The target is a helix-turn-helix domain-containing protein from Streptomyces.

Target sequence: MGHLAAQHLDSDLSLPAESRTRALLLQVQSHVRRHLRDPGLNPDSIAAAHHISTRYLHRLFQEQGVTVSAWIRQLRLERCRRALANPALAAVPVGAIAARWGFTRPAVFTRAFRAAYGLTPSEVRARALLSDGSALAVNKSAPLVNDAE

Starting binder sequence: MSLKKEIIDPLFEIIENFDEKIEDNADVADILKEIGDEEKAKKLEKEIDKELKKALKKILKEISKVKDPKEVIKFLELLFEDRKEFYEKLKKEI

Here is the predicted structure of the unmutated complex.
Amino acid sequence: MGHLAAQHLDSDLSLPAESRTRALLLQVQSHVRRHLRDPGLNPDSIAAAHHISTRYLHRLFQEQGVTVSAWIRQLRLERCRRALANPALAAVPVGAIAARWGFTRPAVFTRAFRAAYGLTPSEVRARALLSDGSALAVNKSAPLVNDAE
Amino acid sequence: MSLKKEIIDPLFEIIENFDEKIEDNADVADILKEIGDEEKAKKLEKEIDKELKKALKKILKEISKVKDPKEVIKFLELLFEDRKEFYEKLKKEI
């Protein structure tokens, strides 16, 4: 894990510099996605896990057009949106879905969610349940523009 | 160096596309397990396995284009360090 930007790679592998940067970014993104529920997930912990400076980590994400912290928040909101839009999870309370990714204050979650998607969490769920027969189509070829990414 | 980039860039594309395809199913499967719906969770996990096998076949095809894949394999080991399931299956095929 601590060998990703891998000083050993410099000695034995002849990767283009942009390819090493792309590999590191992919690994950071994968790490974030796998640890998204971890309350200790933050820029410092991510940088430490990949043996890079926090400054360098911020630069990687600046080139992506988003800060690391904003990207984590966007991912957490998107995980909530996709779960709310999935009829298979209709029995899971809205609050439980939000809490899964660190949204413990309902009003804060609702405001952030509406700001990101233009709909409340309940509206997204209601819309998905009304179109139950087309839920998989929404997942694969959605006529609705619900992807914030 | 350019020949390695021609092999490496398609590998990035394959991995990124796989991540995009399975993201929803992985999250939903985990939630279904937590609430006890094992049957629906297993269905989604089978879909994830299917996408994994497709991605592995594409990766093996790219590796087969290289006369000496040693450096490509080291590159893949780097990318898969955080993807234990993917890496274990790839190692069996190599």

Every structure described here, and every gain, loss or lack of change in binding, was computed rather than measured.

## Trial 1: Leu79Arg

Leu79, in the binder's third helix, packed against target Ala23 and Leu26. Replacing it with arginine reduced predicted binding, so the starting design remained the best design so far. The binder shifted, and Arg79 lay against target Gln27 instead. A long, charged side chain was probably a poor match for the nonpolar patch that leucine had covered.

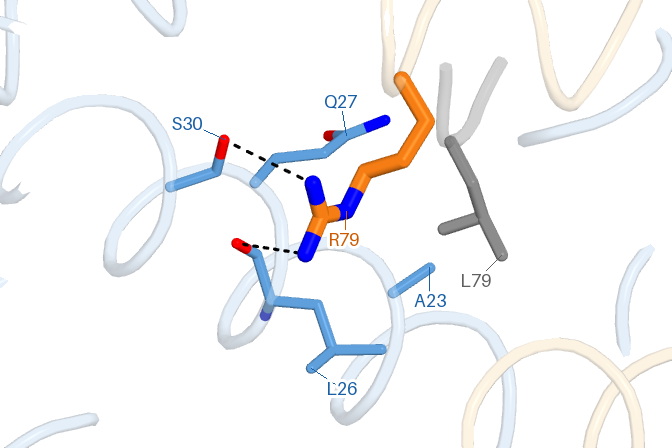
Leu79Arg with target Ala23, Leu26, Gln27 and Ser30; in all close-ups the old side chain is gray, the new one orange and target residues blue. Each close-up shows one of several predicted models, with close polar atoms joined by dashes; the discussion ignores those that don't recur across predictions.

## Trial 2: Arg83Glu

This substitution reversed the charge of Arg83, a residue in the loop after the third helix that only grazed target Leu26 and Ser30. By the model, the variant was far less likely to bind, and it was discarded. No reliable pose was found, and arginine's faint contacts did not explain so large a loss.

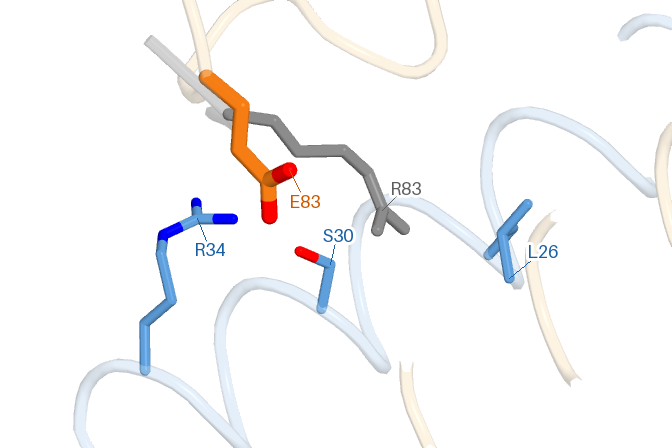
Arg83Glu with target Leu26, Ser30 and Arg34.

## Trial 3: Glu16Lys

Glu16, in the binder's first helix, formed a salt bridge with target Arg22. With lysine there, predicted binding was reduced, and the glutamate stayed. The model could not place the variant with confidence. Lysine presumably turned an attraction to Arg22 into a repulsion.

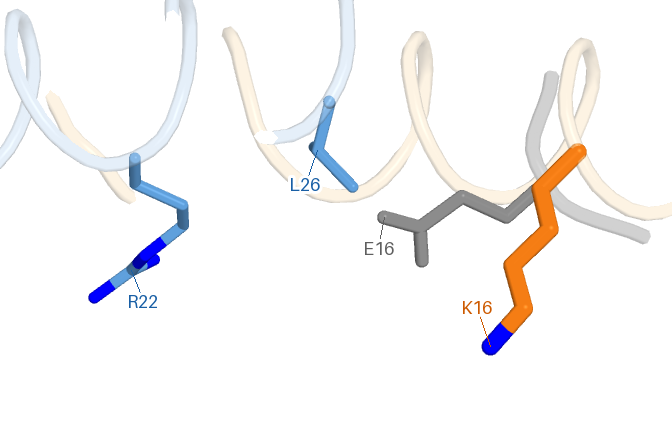
Glu16Lys with target Arg22 and Leu26.

## Trial 4: Glu16Gly, Leu32Val, Leu78Ile and Leu79Asn

Four binder residues changed together. In the first helix, Glu16 paired with target Arg22 and Leu32 rested on target Leu89. In the third, Leu78 touched target Leu9 and made a backbone hydrogen bond to Gln27, while Leu79 covered target Ala23 and Leu26.

Predicted binding was greatly reduced, and none of the four was kept. The complex had no dependable pose. Removing a salt bridge while altering three leucine contacts may have been too disruptive, but the loss could not be assigned to any one substitution.

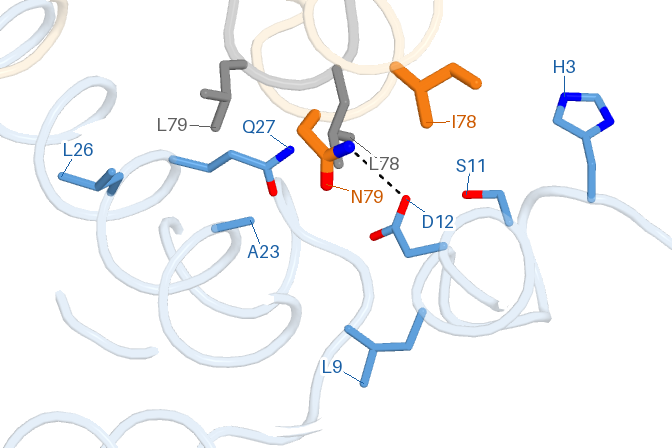
Leu79Asn and Leu78Ile with target His3, Leu9, Ser11, Asp12, Ala23, Leu26 and Gln27.

## Trial 5: Leu79Thr

Threonine, which is smaller and partly polar, replaced the leucine on target Ala23 and Leu26. The resulting design was less likely to bind, by the model, and was set aside. Thr79 still touched Ala23 and made a backbone hydrogen bond to target Gln27, but it lost Leu26, which binder Phe80 now contacted. Together with the arginine result, this suggested that leucine's size and nonpolar surface both suited the site.

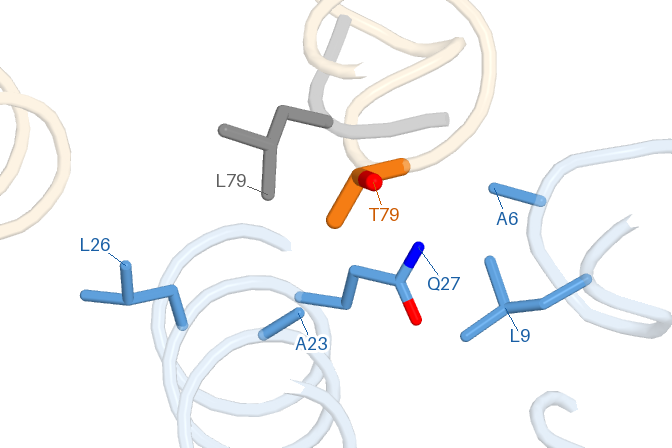
Leu79Thr with target Ala6, Leu9, Ala23, Leu26 and Gln27.

## Trial 6: Glu81Lys

Glu81, in the loop after the binder's third helix, barely reached target Gly2. Changing it to lysine improved predicted binding, and this variant became the best design so far. Lys81 had no persistent contact with the target, and binder Lys74 lost its packing against target Leu13. The contacts therefore offered no explanation for the gain.

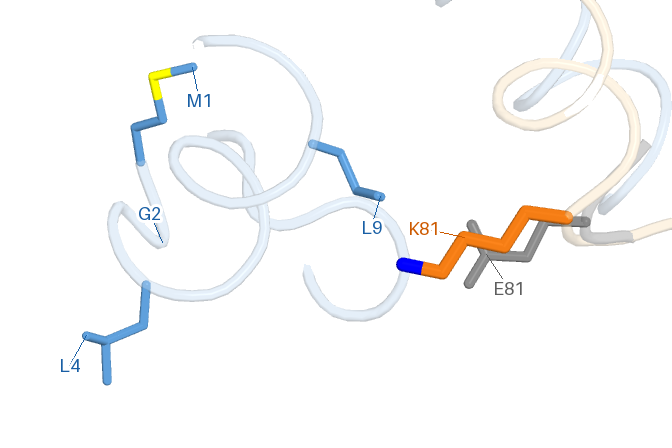
Glu81Lys with target Met1, Gly2, Leu4 and Leu9.

## Trial 7: Val28Asn

Val28, in the binder's first helix, sat against target Leu89. Asparagine in its place reduced predicted binding and was not retained. Asn28 only brushed target Asn86 and Leu89, and binder Ile31 lost contact with target Trp101. The short polar side chain apparently gave up packing without forming a hydrogen bond or salt bridge in return.

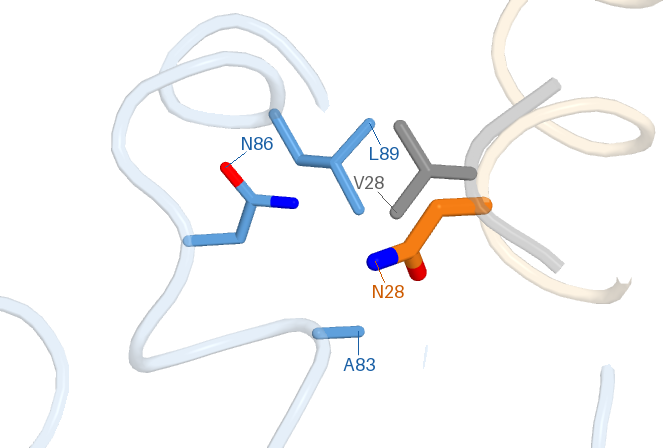
Val28Asn with target Ala83, Asn86 and Leu89.

## Trial 8: Lys74Glu

In the best design so far, Lys74 of the third helix made only glancing contact with target Asp12 and Leu13. Reversing its charge left predicted binding essentially unchanged, so lysine stayed. Glu74 just reached Leu13. The position seemed too peripheral for its charge to matter much, even near an aspartate.

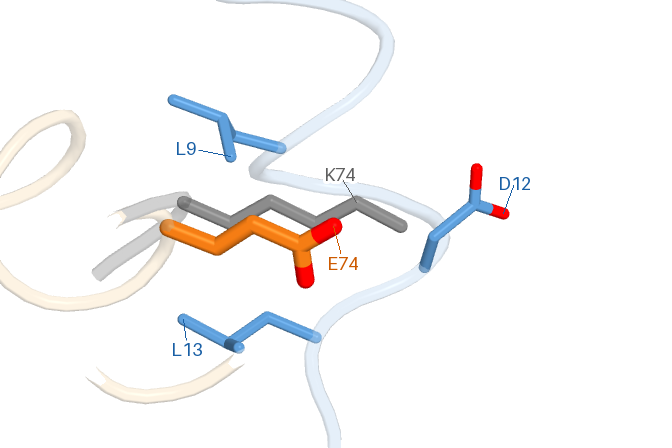
Lys74Glu with target Leu9, Asp12 and Leu13.

## Trial 9: Arg83Gln

Uncharged glutamine replaced loop residue Arg83, which now lightly touched target Leu26, Ser30 and Arg34. By the model, the design was about as likely to bind as before, and the substitution was not adopted. Gln83 hydrogen-bonded to Ser30 and packed against Arg34, to no net benefit. A positive charge thus appeared dispensable here, although a negative one had been poorly tolerated.

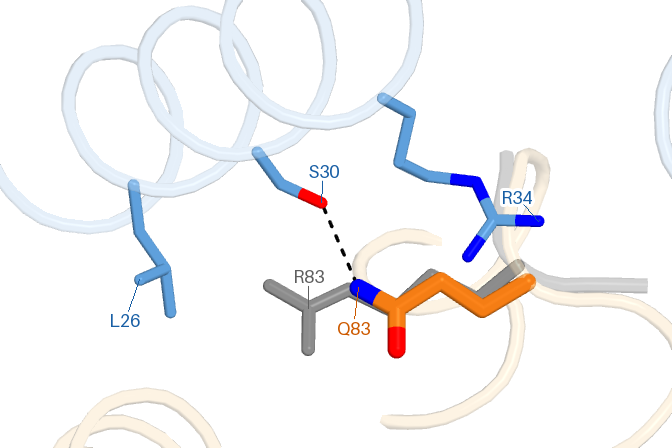
Arg83Gln with target Leu26, Ser30 and Arg34.

## Trial 10: Phe12Gln

Phe12, in the binder's first helix, lay across target Arg22, Ala23 and Leu26. Glutamine at this position sharply reduced predicted binding and was rejected. No trustworthy arrangement of the two proteins emerged. The ring was probably a main anchor, covering the target helix in a way that a flexible polar side chain could not.

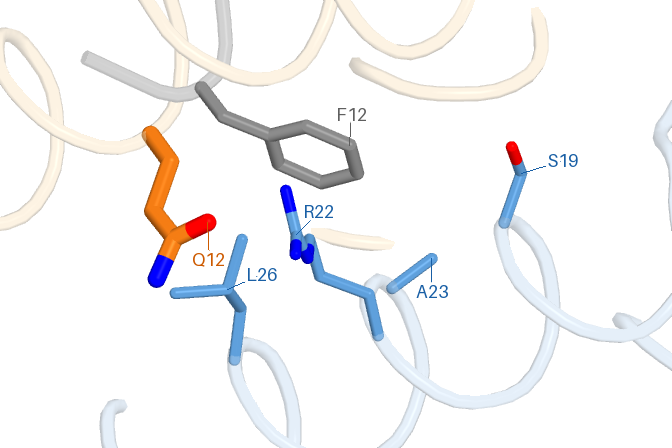
Phe12Gln with target Ser19, Arg22, Ala23 and Leu26.

## Trial 11: Glu23Met

Glu23, in the binder's first helix, formed salt bridges with target Arg33 and Arg79 and also packed against Arg79. Predicted binding was about the same with methionine, so the best design so far stood. Met23 lay against both arginines. Their side chains have long hydrocarbon stems, and packing there may have offset the lost salt bridges.

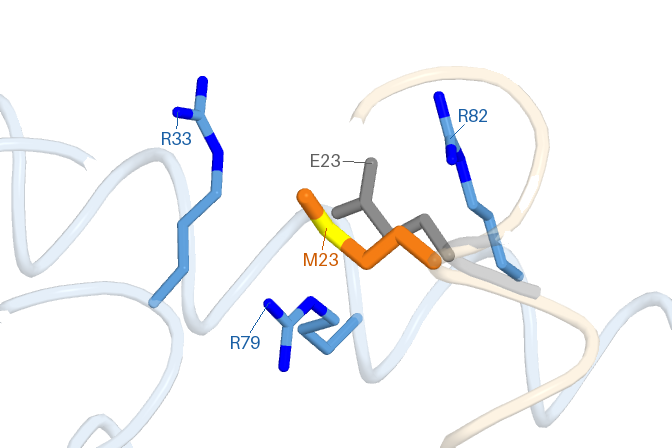
Glu23Met with target Arg33, Arg79 and Arg82.

## Trial 12: Phe12Trp

The larger ring system of tryptophan replaced the phenylalanine over target Arg22, Ala23 and Leu26. This made the design less likely to bind, by the model, and Phe12 was retained. The pose shifted, leaving Trp12 on target Leu26 and Gln29 while binder Phe75 moved onto Ala23 and Leu26. The salt bridge from binder Glu16 to Arg22 was lost, as was a backbone hydrogen bond from binder Leu3 to target Ser14. The site seemed to select for size and shape as well as aromatic character.

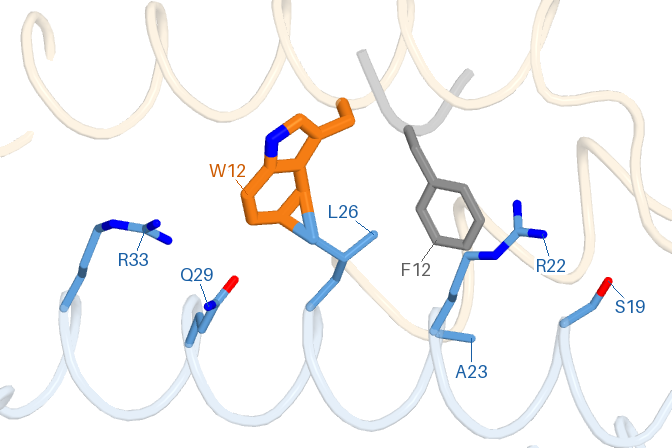
Phe12Trp with target Ser19, Arg22, Ala23, Leu26, Gln29 and Arg33.

## Trial 13: Ile8Tyr

Ile8, one helical turn before Phe12 in the binder, packed against target Ser19. Predicted binding was reduced with tyrosine, which was not carried forward. Tyr8 hardly touched Ser19, and binder Leu78 took over the contact with target Leu13 from Phe75. The bulky ring probably fitted this spot less closely than compact isoleucine.

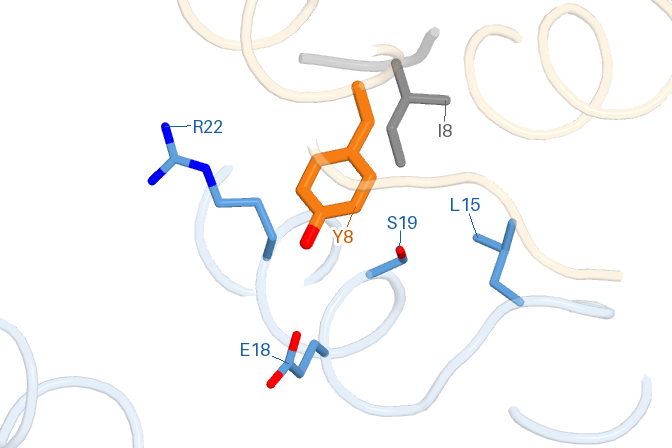
Ile8Tyr with target Leu15, Glu18, Ser19 and Arg22.

## Trial 14: Asp30Gln

Asp30, in the binder's first helix, made marginal contact with target Arg100. Exchanging it for glutamine left predicted binding about level, and aspartate remained. Gln30 was just as loosely engaged with Arg100. With no salt bridge to break, removing the charge presumably cost little.

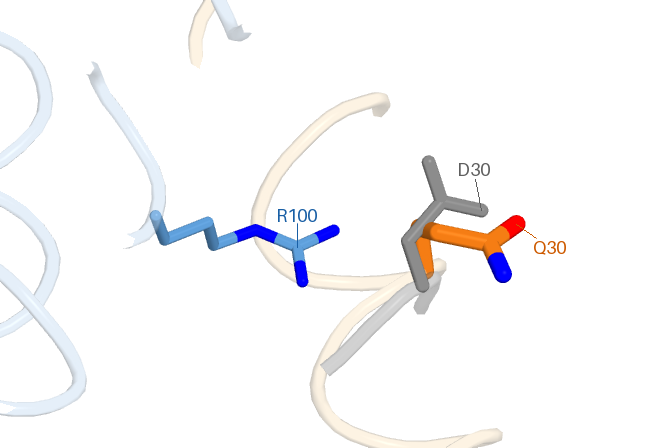
Asp30Gln with target Arg100.

## Trial 15: Arg83Gly

Glycine removed the side chain of binder Arg83, along with its light contacts to target Leu26, Ser30 and Arg34. The model rated this variant less likely to bind, and it was dropped. Gly83 made no lasting contact, and the binder shifted. Its Asp19 met target His3, but its Leu3 and Leu79 left target Leu15 and Leu26, respectively. Since glutamine had been tolerated, the loop may have needed a non-acidic side chain to hold its shape or position.

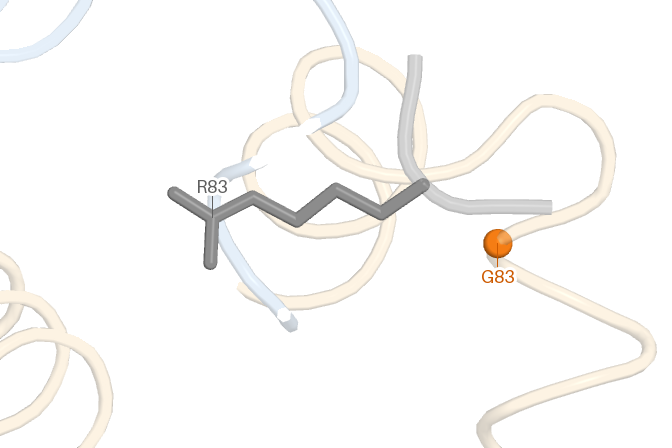
Arg83Gly with the old binder laid onto the new pose and no target residue close enough to be drawn.

## Trial 16: Lys74Asp

Aspartate replaced binder Lys74, at the fringe of target Asp12 and Leu13. There was no appreciable change in predicted binding, and the best design so far was kept. Like glutamate before it, Asp74 only skimmed Leu13, again suggesting that charge mattered little here.

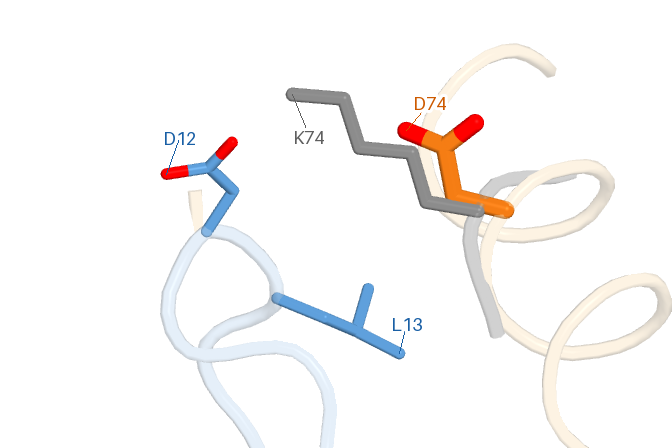
Lys74Asp with target Asp12 and Leu13.

## Trial 17: Met1Ser, Asp24Glu, Asp37Lys and Lys74Glu

Binder Met1 and Asp37, both outside the helices, had no regular target contacts. Asp24, in the first helix, packed against target Arg82, and Lys74 grazed target Asp12 and Leu13. Together the four substitutions improved predicted binding, and all were carried into the new best design so far.

Glu24 packed against target Arg79 and Arg82 and formed salt bridges with both, though it also came near the like charge of target Glu78. Lys37 hydrogen-bonded to the backbone of target Ala88, Glu74 packed against Leu13, and Ser1 made no stable contact. A few contacts disappeared, including the salt bridge from binder Glu34 to target Arg37. Glutamate's longer reach at position 24 was a plausible contributor, but only Lys74Glu had been tried alone, with no clear effect.

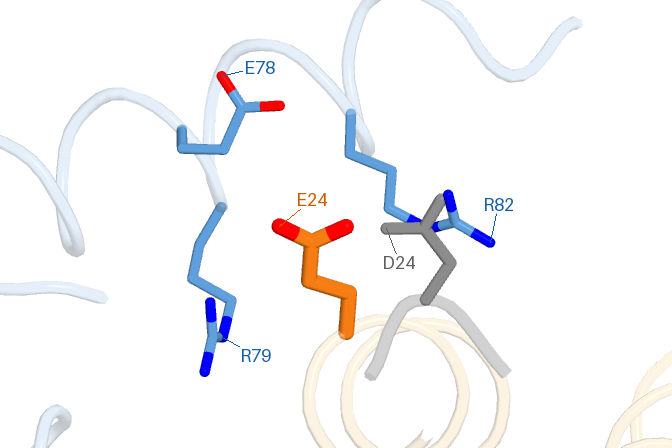
Asp24Glu with target Glu78, Arg79 and Arg82.

## Trial 18: Val28Glu

In the best design so far, binder Val28 had only slight contact with target Asn86 and Leu89. With glutamate there, the design was more likely to bind, by the model, and the substitution was kept. Glu28 formed a salt bridge with target Arg82 and a hydrogen bond with Asn86, and packed against both as well as Leu89. Unlike asparagine, glutamate apparently had the length and charge to engage the polar neighbors while still touching the leucine.

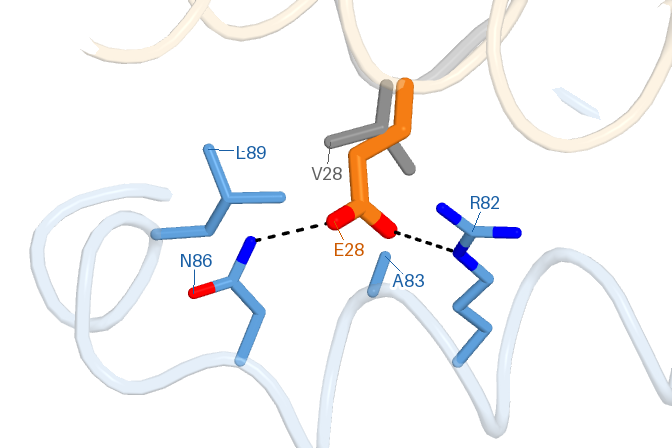
Val28Glu with target Arg82, Ala83, Asn86 and Leu89.

## The final design and what the target favors

The best design overall came from trial 18 and carried Met1Ser, Asp24Glu, Val28Glu, Asp37Lys, Lys74Glu and Glu81Lys. Its predicted binding was greatly improved over the start, and its interface was modelled with confidence.

Final binder sequence: SSLKKEIIDPLFEIIENFDEKIEENADEADILKEIGKEEKAKKLEKEIDKELKKALKKILKEISKVKDPKEVIEFLELLFKDRKEFYEKLKKEI

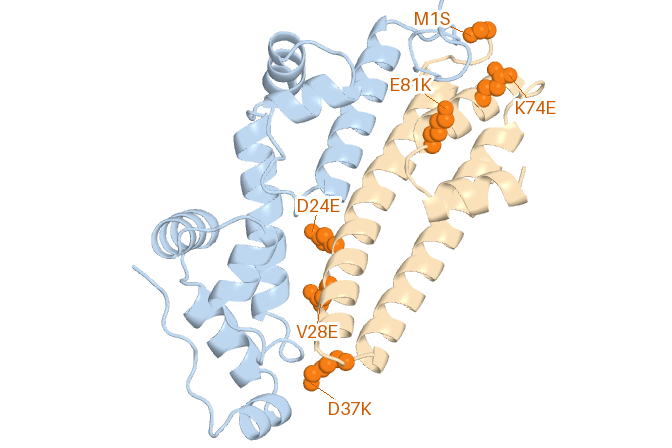
The whole final complex, with the target pale blue, the binder pale orange and side chains that differ from the start as orange spheres.

The predictions favored nonpolar side chains of the right size against the target helix bearing Ala23 and Leu26. Binder Phe12 and Leu79 did better than every replacement tried, and Ile8 did better than tyrosine. Binder Ile31, Leu32 and Ile35 covered a second patch around target Leu89 and Val92, though none was tested alone.

Around these patches, the predictions favored acidic residues that could reach the target's arginines. In the final design, binder Asp9 and Glu16 paired with target Arg22, Glu24 and Asp27 with Arg79, and Glu24 and Glu28 with Arg82. Single substitutions supported this at positions 16 and 28. Binder positions 23, 30 and 74 tolerated the changes tried, and lysine was preferred to glutamate at 81 for no evident reason.

By the model, a binder should avoid polar or oversized side chains at positions 12 and 79, a bulky ring at 8, a positive charge facing target Arg22, asparagine at 28, and glutamate or glycine at 83.